# Reading a nanobody's interface with a methyltransferase domain

The starting design is a 119-residue nanobody (VHH) that sits against strands and neighbouring helices of its target, a methyltransferase domain-containing protein from Bacteria candidate phyla. All structures and binding outcomes here are computed predictions, and none comes from an experiment.

Target sequence: MIEKNIKKDWSEYYELTKNKPPSKLLIKALSYVKNKGKAVDIGGGGLKDTRYLLAEGFDVAVIDSSELMAKEAEKITSDKLHYFVVSFDRFNFPESTFNIANAQFSLSFNPPATFDDVFRNIKNSLVEGGIFCGQLFGVRDEWKDKPNMIFHTKEQVGKLFSDMEIIYFREEEKDDKTANGTPKHWHVFHIIARRP

Starting nanobody: EVQLLESGGGLVQPGGSLRLSCAASGRLSSKTILAWFRQAPGKERELVSEIDTEGSIDYADSVKGRFTISRDNSKNTLYLQMNSLKPEDTAVYYCNAVRQVGSFLFEYWGQGTLVTVSS

Predicted complex (target, then binder):
Amino acid sequence: MIEKNIKKDWSEYYELTKNKPPSKLLIKALSYVKNKGKAVDIGGGGLKDTRYLLAEGFDVAVIDSSELMAKEAEKITSDKLHYFVVSFDRFNFPESTFNIANAQFSLSFNPPATFDDVFRNIKNSLVEGGIFCGQLFGVRDEWKDKPNMIFHTKEQVGKLFSDMEIIYFREEEKDDKTANGTPKHWHVFHIIARRP
Amino acid sequence: EVQLLESGGGLVQPGGSLRLSCAASGRLSSKTILAWFRQAPGKERELVSEIDTEGSIDYADSVKGRFTISRDNSKNTLYLQMNSLKPEDTAVYYCNAVRQVGSFLFEYWGQGTLVTVSS
């Protein structure tokens, strides 16, 4: 499981990101969503994307294992918000329900042992024509040796999405900073895909 | 198999314009994600602009308003119109294509074309 200093980093991450604009990939993905019905925000964190989805008219389920997400969610007065403090493998994903599943920089923090089941559950939770958007960390990411994280090759990403129509795919590899300003080599796949 | 060949690079003064072309030897379907990348000396290759399978276009912040990406499906060609060129735009420019076939994500790169912006 995540070490003590990772728990501290999540606290700082939540504070730094709660007032940020929504993810660019989510904004792009919404242009492909036909019906603004239901959304799931996977790893909602400080709720920047959840707030955006609510403002766009979605009923939102937001999932995060941290109680810090719940504290932020309690500040939002909306009948359309449903928050769940639960690990992704413990959440009961309803079948064929969501018009969009948003997973911004969250899925690669899922332990490897349960990742495939979690990802399958996310895909099955989409309606026909539903949209997935999010990232997966690649095997050249500087964090590749951290326990309880999963990293993929491009070939493995292709297999994960073989039953979906990829609309957008970008492999990004660069030296940049974490949210805390710490230097880091990033290897990231950015994906938007449609459930046919 | 798809092969990509860039052309249109050259030497231009600051404020000038160039139009890059990327001719594909194989058929580029509408389900192909197309992009221009560039690599300046001593720097990492960076994304300049891209078109997804639904025709949506994105630009790097550094080129927004100056560069325009387009495709011509009848000519199987990707273009990059570069206006108001700056010395920092000096780089080798690469054409890129990503195509999904089943579980495979095939990626193709051109050999690059040099753009030099210098007085």

Residues are numbered sequentially along each chain, not by an antibody scheme.

The binder's CDR2 pairs with the backbone of target Ile167 and presents acidic side chains to target Lys28 and Arg194. CDR1 rests on target Tyr168 and Phe169, CDR3 reaches the helix bearing target Lys154 and Lys159, and framework Phe37 lies against target Arg170. Each round mutates the template, meaning the best design so far.

## The CDR2 rim and the CDR3 contact patch

The predicted outcome of p.Glu54Arg for engagement of the target is a large loss. Binder Glu54 forms a salt bridge with target Arg194, although it lies near target Glu165. Arginine keeps the packing on target Tyr32 and Ile167 but reverses the charge relationships, pairing with Glu165 and confronting Arg194. The Arg194 pairing appears to matter more.

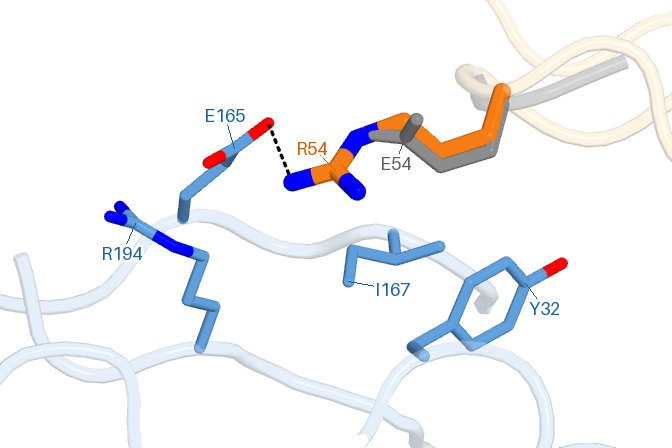
Close-up of p.Glu54Arg, with the old side chain in gray, the new one in orange, and target Tyr32, Glu165, Ile167 and Arg194 in blue. The close-ups each come from a single predicted structure, whose polar contacts are dashed; only those that persist from model to model count as bonds in the text.

For p.Leu105Glu, the affinity prediction is a steep decline from the template. Binder Leu105 nestles among target Lys154, Gly158, Ile166 and Phe169. With glutamate, the nanobody adopts a different pose in which this residue only grazes target Pro94. Burying a charge in the original, largely nonpolar patch is probably too costly.

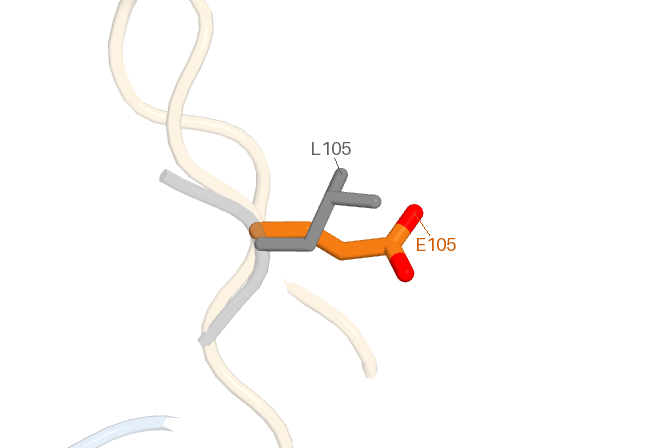
Close-up of p.Leu105Glu, with the old binder laid onto the new pose and no target residue near enough to draw.

## Position 53 at the strand edge

Swapping in p.Thr53Tyr is expected to leave the nanobody a far weaker binder. Binder Thr53 packs against target Ile167 and hydrogen-bonds to its backbone through both main chain and side chain. The tyrosine variant cannot be placed reliably, so its contacts are unknown, but a large ring may not fit so close to the strand.

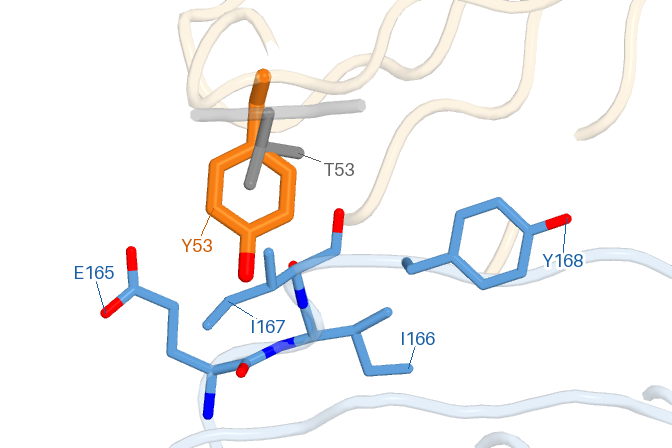
The p.Thr53Tyr variant laid onto the earlier pose, beside target Glu165, Ile166, Ile167 and Tyr168.

The modelled outcome of p.Thr53Leu is a large loss of binding. Leucine keeps the main-chain pairing and touches target Glu165 and Ile167, but has no hydroxyl to offer the backbone. Binder Asn96 also loses its hydrogen bond to target Arg170. Both rounds suggest that this position suits a small side chain able to bond to the strand.

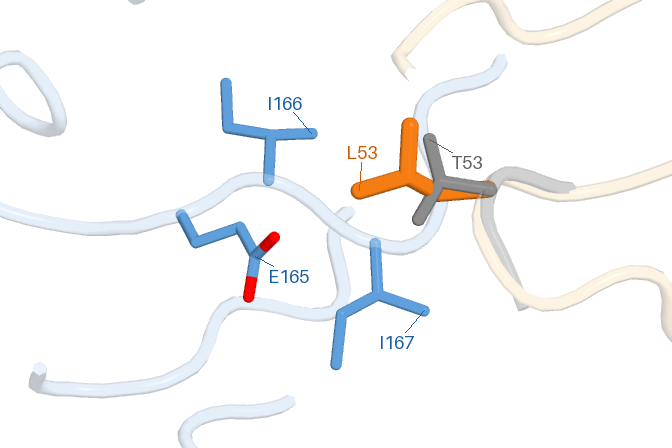
Close-up of p.Thr53Leu with target Glu165, Ile166 and Ile167.

## From the helix to the aromatic patch

For p.Ser103Ala, predicted affinity improves over the template. Serine and alanine both lie against target Lys159, so the contacts do not explain the gain, though shedding an unpaired hydroxyl may make burial cheaper. The mutation joins the template.

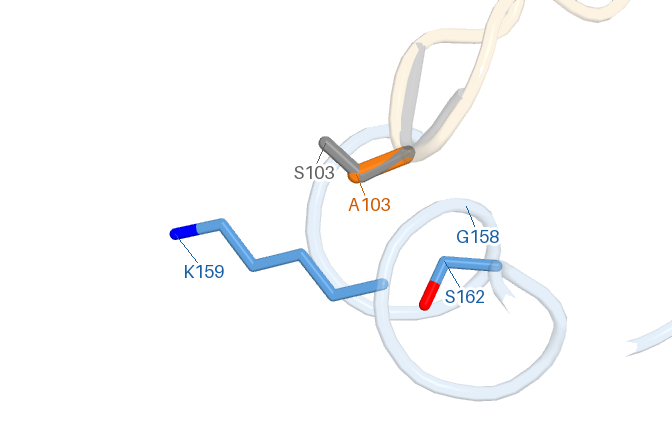
Close-up of p.Ser103Ala with target Gly158, Lys159 and Ser162.

Swapping in p.Ile33Phe is predicted to weaken binding. In CDR1, Ile33 rests on target Tyr168 and Phe169, and phenylalanine extends that contact to Ile166 and Ile167. Meanwhile, binder Thr53 stops packing on target Ile167, and binder Leu105 leaves target Ile166. The ring seems to gain contact at the expense of other binder residues.

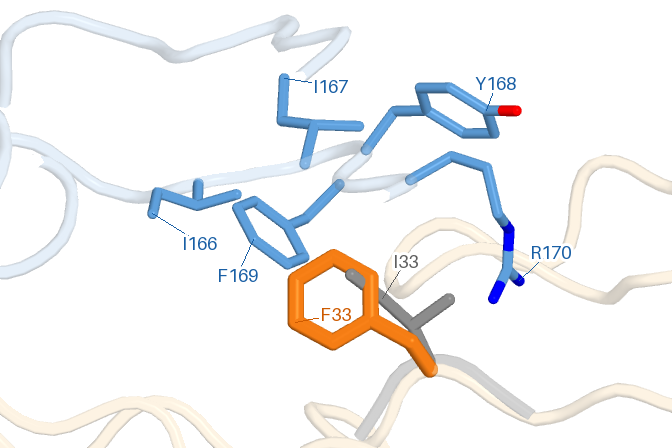
Close-up of p.Ile33Phe along target Ile166 through Arg170.

## CDR2 and its CDR1 neighbour

Retested on the template carrying Ala103, p.Glu54Arg brings a predicted loss of engagement. The binder again trades its salt bridge with target Arg194 for one with target Glu165, leaving a positive charge beside Arg194. The same direction in two backgrounds supports an acidic residue here.

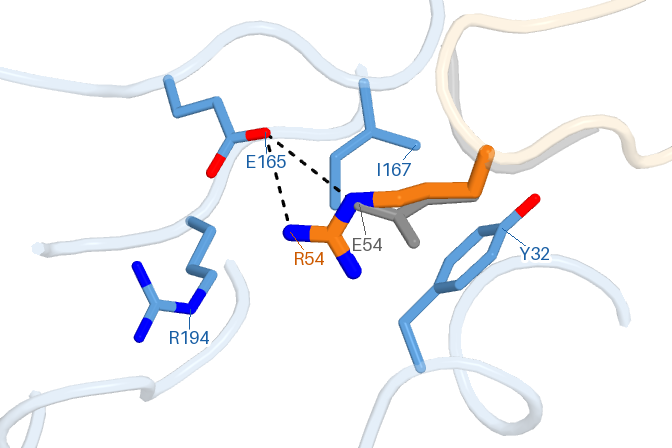
Close-up of p.Glu54Arg with target Tyr32, Glu165, Ile167 and Arg194.

For p.Ile33Tyr, computed affinity falls far below the template's. Tyrosine retains contact with target Tyr168 but gives up Phe169. Target Arg170 also loses its packing with binder Phe37 and its salt bridge with binder Glu50. Both aromatic replacements disturb contacts elsewhere, suggesting limited room at position 33.

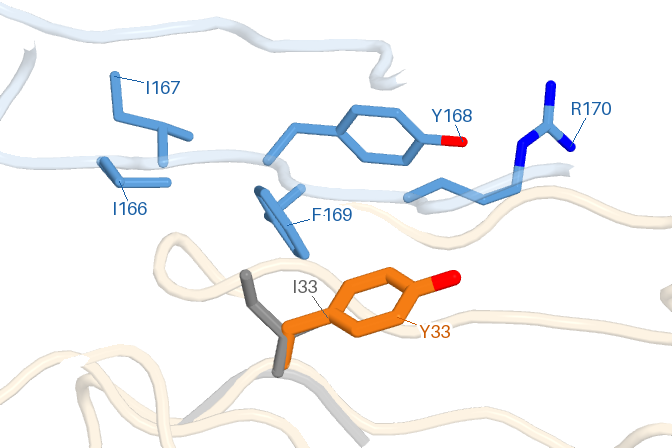
Close-up of p.Ile33Tyr along target Ile166 through Arg170.

Swapping in p.Asp52Gln is expected to make a much weaker binder. Binder Asp52 forms a salt bridge with target Lys28, hydrogen-bonds to Tyr32, and lies against Ile167 and Tyr168. No dependable pose emerges for the variant. Glutamine is longer and uncharged, so it plausibly cannot reproduce that arrangement.

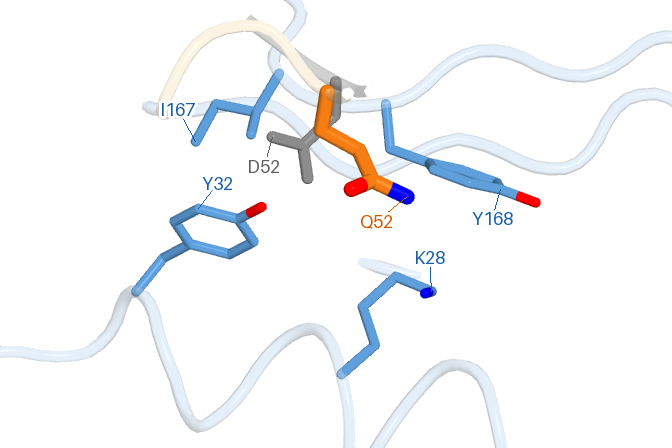
Close-up of p.Asp52Gln with target Lys28, Tyr32, Ile167 and Tyr168.

The predicted outcome of p.Glu54Arg/p.Ser56Gly is a large loss of engagement. Binder Arg54 again pairs with target Glu165 beside Arg194, and binder Lys31 loses its own bridge to Glu165. Glycine removes the hydrogen bond from binder Ser56 to target Lys28. The pair fares worse than p.Glu54Arg alone on this template, so glycine may add a cost in this setting.

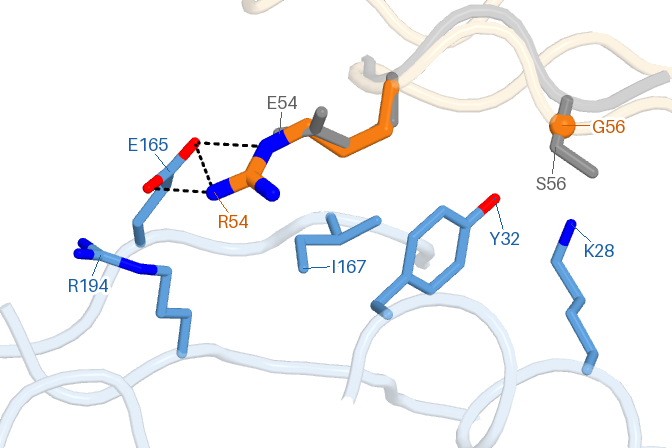
Close-up of p.Glu54Arg/p.Ser56Gly with target Lys28, Tyr32, Glu165, Ile167 and Arg194.

## The margins of the loops

For p.Phe106Leu, the affinity prediction is an improvement over the template. Neither side chain at this CDR3 position makes lasting contact with the target, so any benefit is presumably indirect, perhaps through loop shape. Leu106 is carried forward with Ala103.

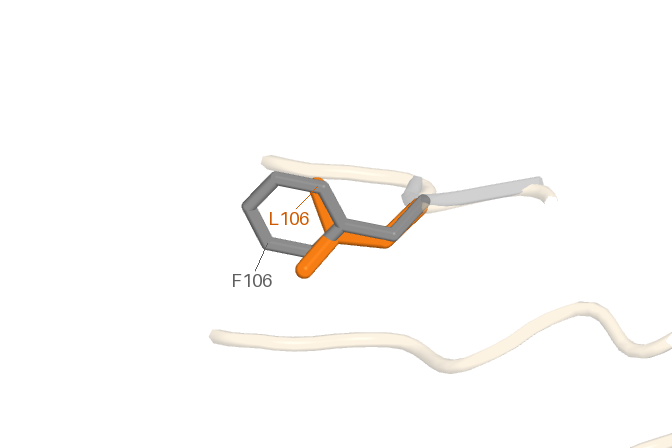
Close-up of p.Phe106Leu, with no target residue near enough to draw.

Swapping in p.Ser56Gly/p.Val101Arg is predicted to leave the nanobody a stronger binder. Binder position 56 gives up its hydrogen bond and only brushes target Lys28 and Tyr32, while binder Asp58 gains packing against Lys28. Neither valine nor arginine at binder position 101 holds a steady contact. Since neither mutation is tested alone, the credit cannot be assigned, and both enter the template.

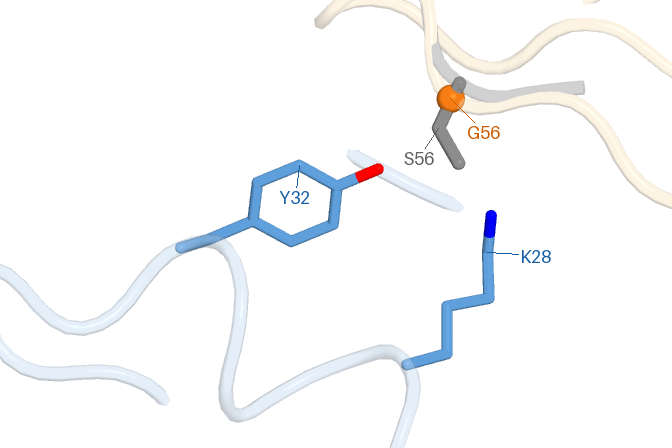
Close-up of p.Ser56Gly with target Lys28 and Tyr32.

## Along CDR3

The computed outcome of p.Asn96Met for binding is a large loss. Binder Asn96 hydrogen-bonds to target Arg170, whereas methionine finds no stable partner. Binder Phe37 loses its packing on Arg170, and binder Glu50 loses both its salt bridge to Arg170 and its hydrogen bond to target Tyr168. Asparagine may help to organize this whole cluster.

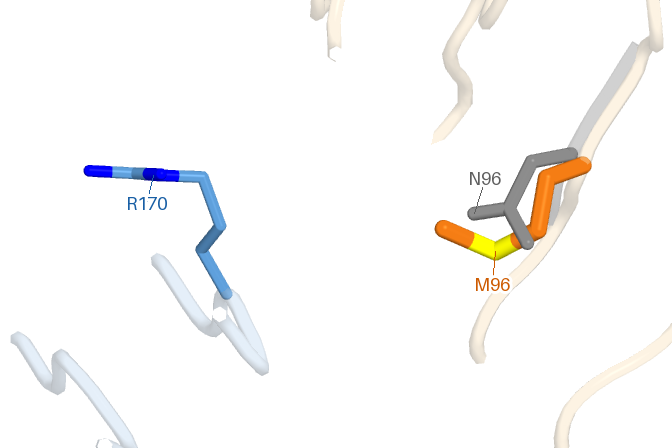
Close-up of p.Asn96Met with target Arg170.

For p.Ala103Asp, predicted affinity shows no real departure from the template. Aspartate still lies against target Lys159 and adds a main-chain hydrogen bond to it, while binder Leu105 gains contact with target Val157. The cost of partly shielding a charge from water may offset these additions. The template keeps alanine.

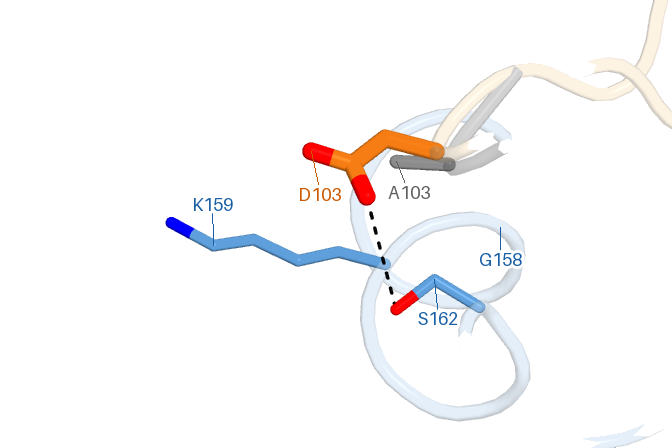
Close-up of p.Ala103Asp with target Gly158, Lys159 and Ser162.

Swapping in p.Val98Ala is expected to give a weaker binder. In this template, binder Val98 only skims target Phe169, and alanine makes no persistent contact. Binder Asn96 also loses its bond to target Arg170, and binder Leu105 its packing on target Ile166. Valine may therefore brace the loop, and it stays.

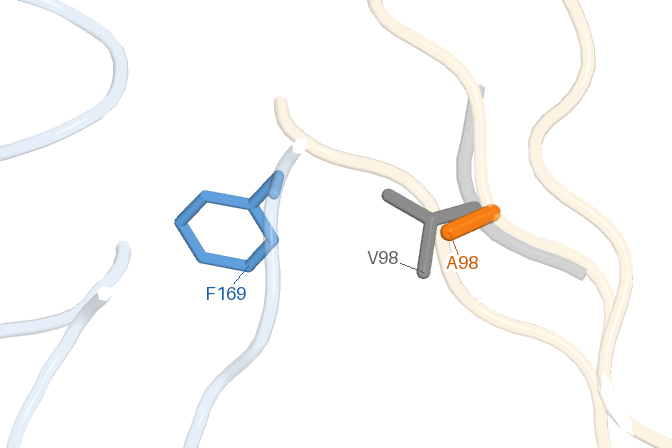
Close-up of p.Val98Ala with target Phe169.

## What this target wants from a binder

The best design carries p.Ser56Gly/p.Val101Arg/p.Ser103Ala/p.Phe106Leu. It is predicted to bind far better than the starting nanobody, and its interface is modelled with confidence.

Final sequence: EVQLLESGGGLVQPGGSLRLSCAASGRLSSKTILAWFRQAPGKERELVSEIDTEGGIDYADSVKGRFTISRDNSKNTLYLQMNSLKPEDTAVYYCNAVRQRGAFLLEYWGQGTLVTVSS

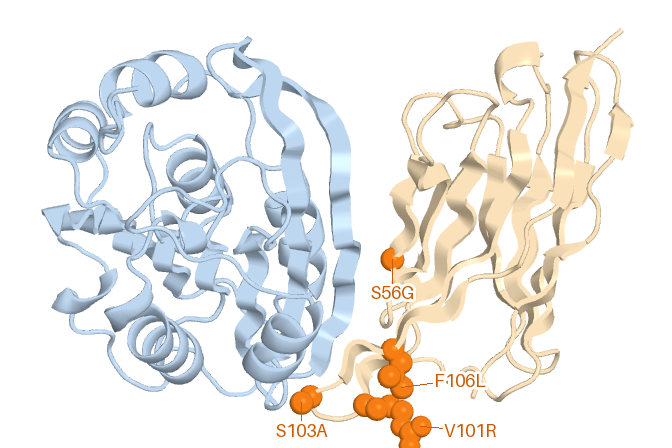
The whole final complex, with the target in pale blue, the binder in pale orange, and side chains that differ from the start as orange spheres.

The predictions favor an acidic CDR2, with binder Asp52 and Asp58 facing target Lys28 and binder Glu54 facing target Arg194. A small hydroxyl-bearing residue, Thr53, fastens that loop to the backbone of target Ile167. Around target Arg170, they favor keeping the binder's aromatic Phe37, acidic Glu50 and hydrogen-bonding Asn96.

For nonpolar packing, they favor moderately sized aliphatic side chains: binder Ile33 on target Tyr168 and Phe169, binder Leu105 between helix and strand, and binder Val98 in support. Binder position 103 accepts alanine or aspartate about equally. Binder Gln100 bonds to the target backbone and binder Glu107 pairs with target Lys154, although no round tests either.

The predictions disfavor aromatic rings at binder position 33, glutamine at 52, larger residues at 53, arginine at 54, methionine at 96, alanine at 98 and a negative charge at 105. The modelled gains come from the margins of the interface, with its central contacts preserved.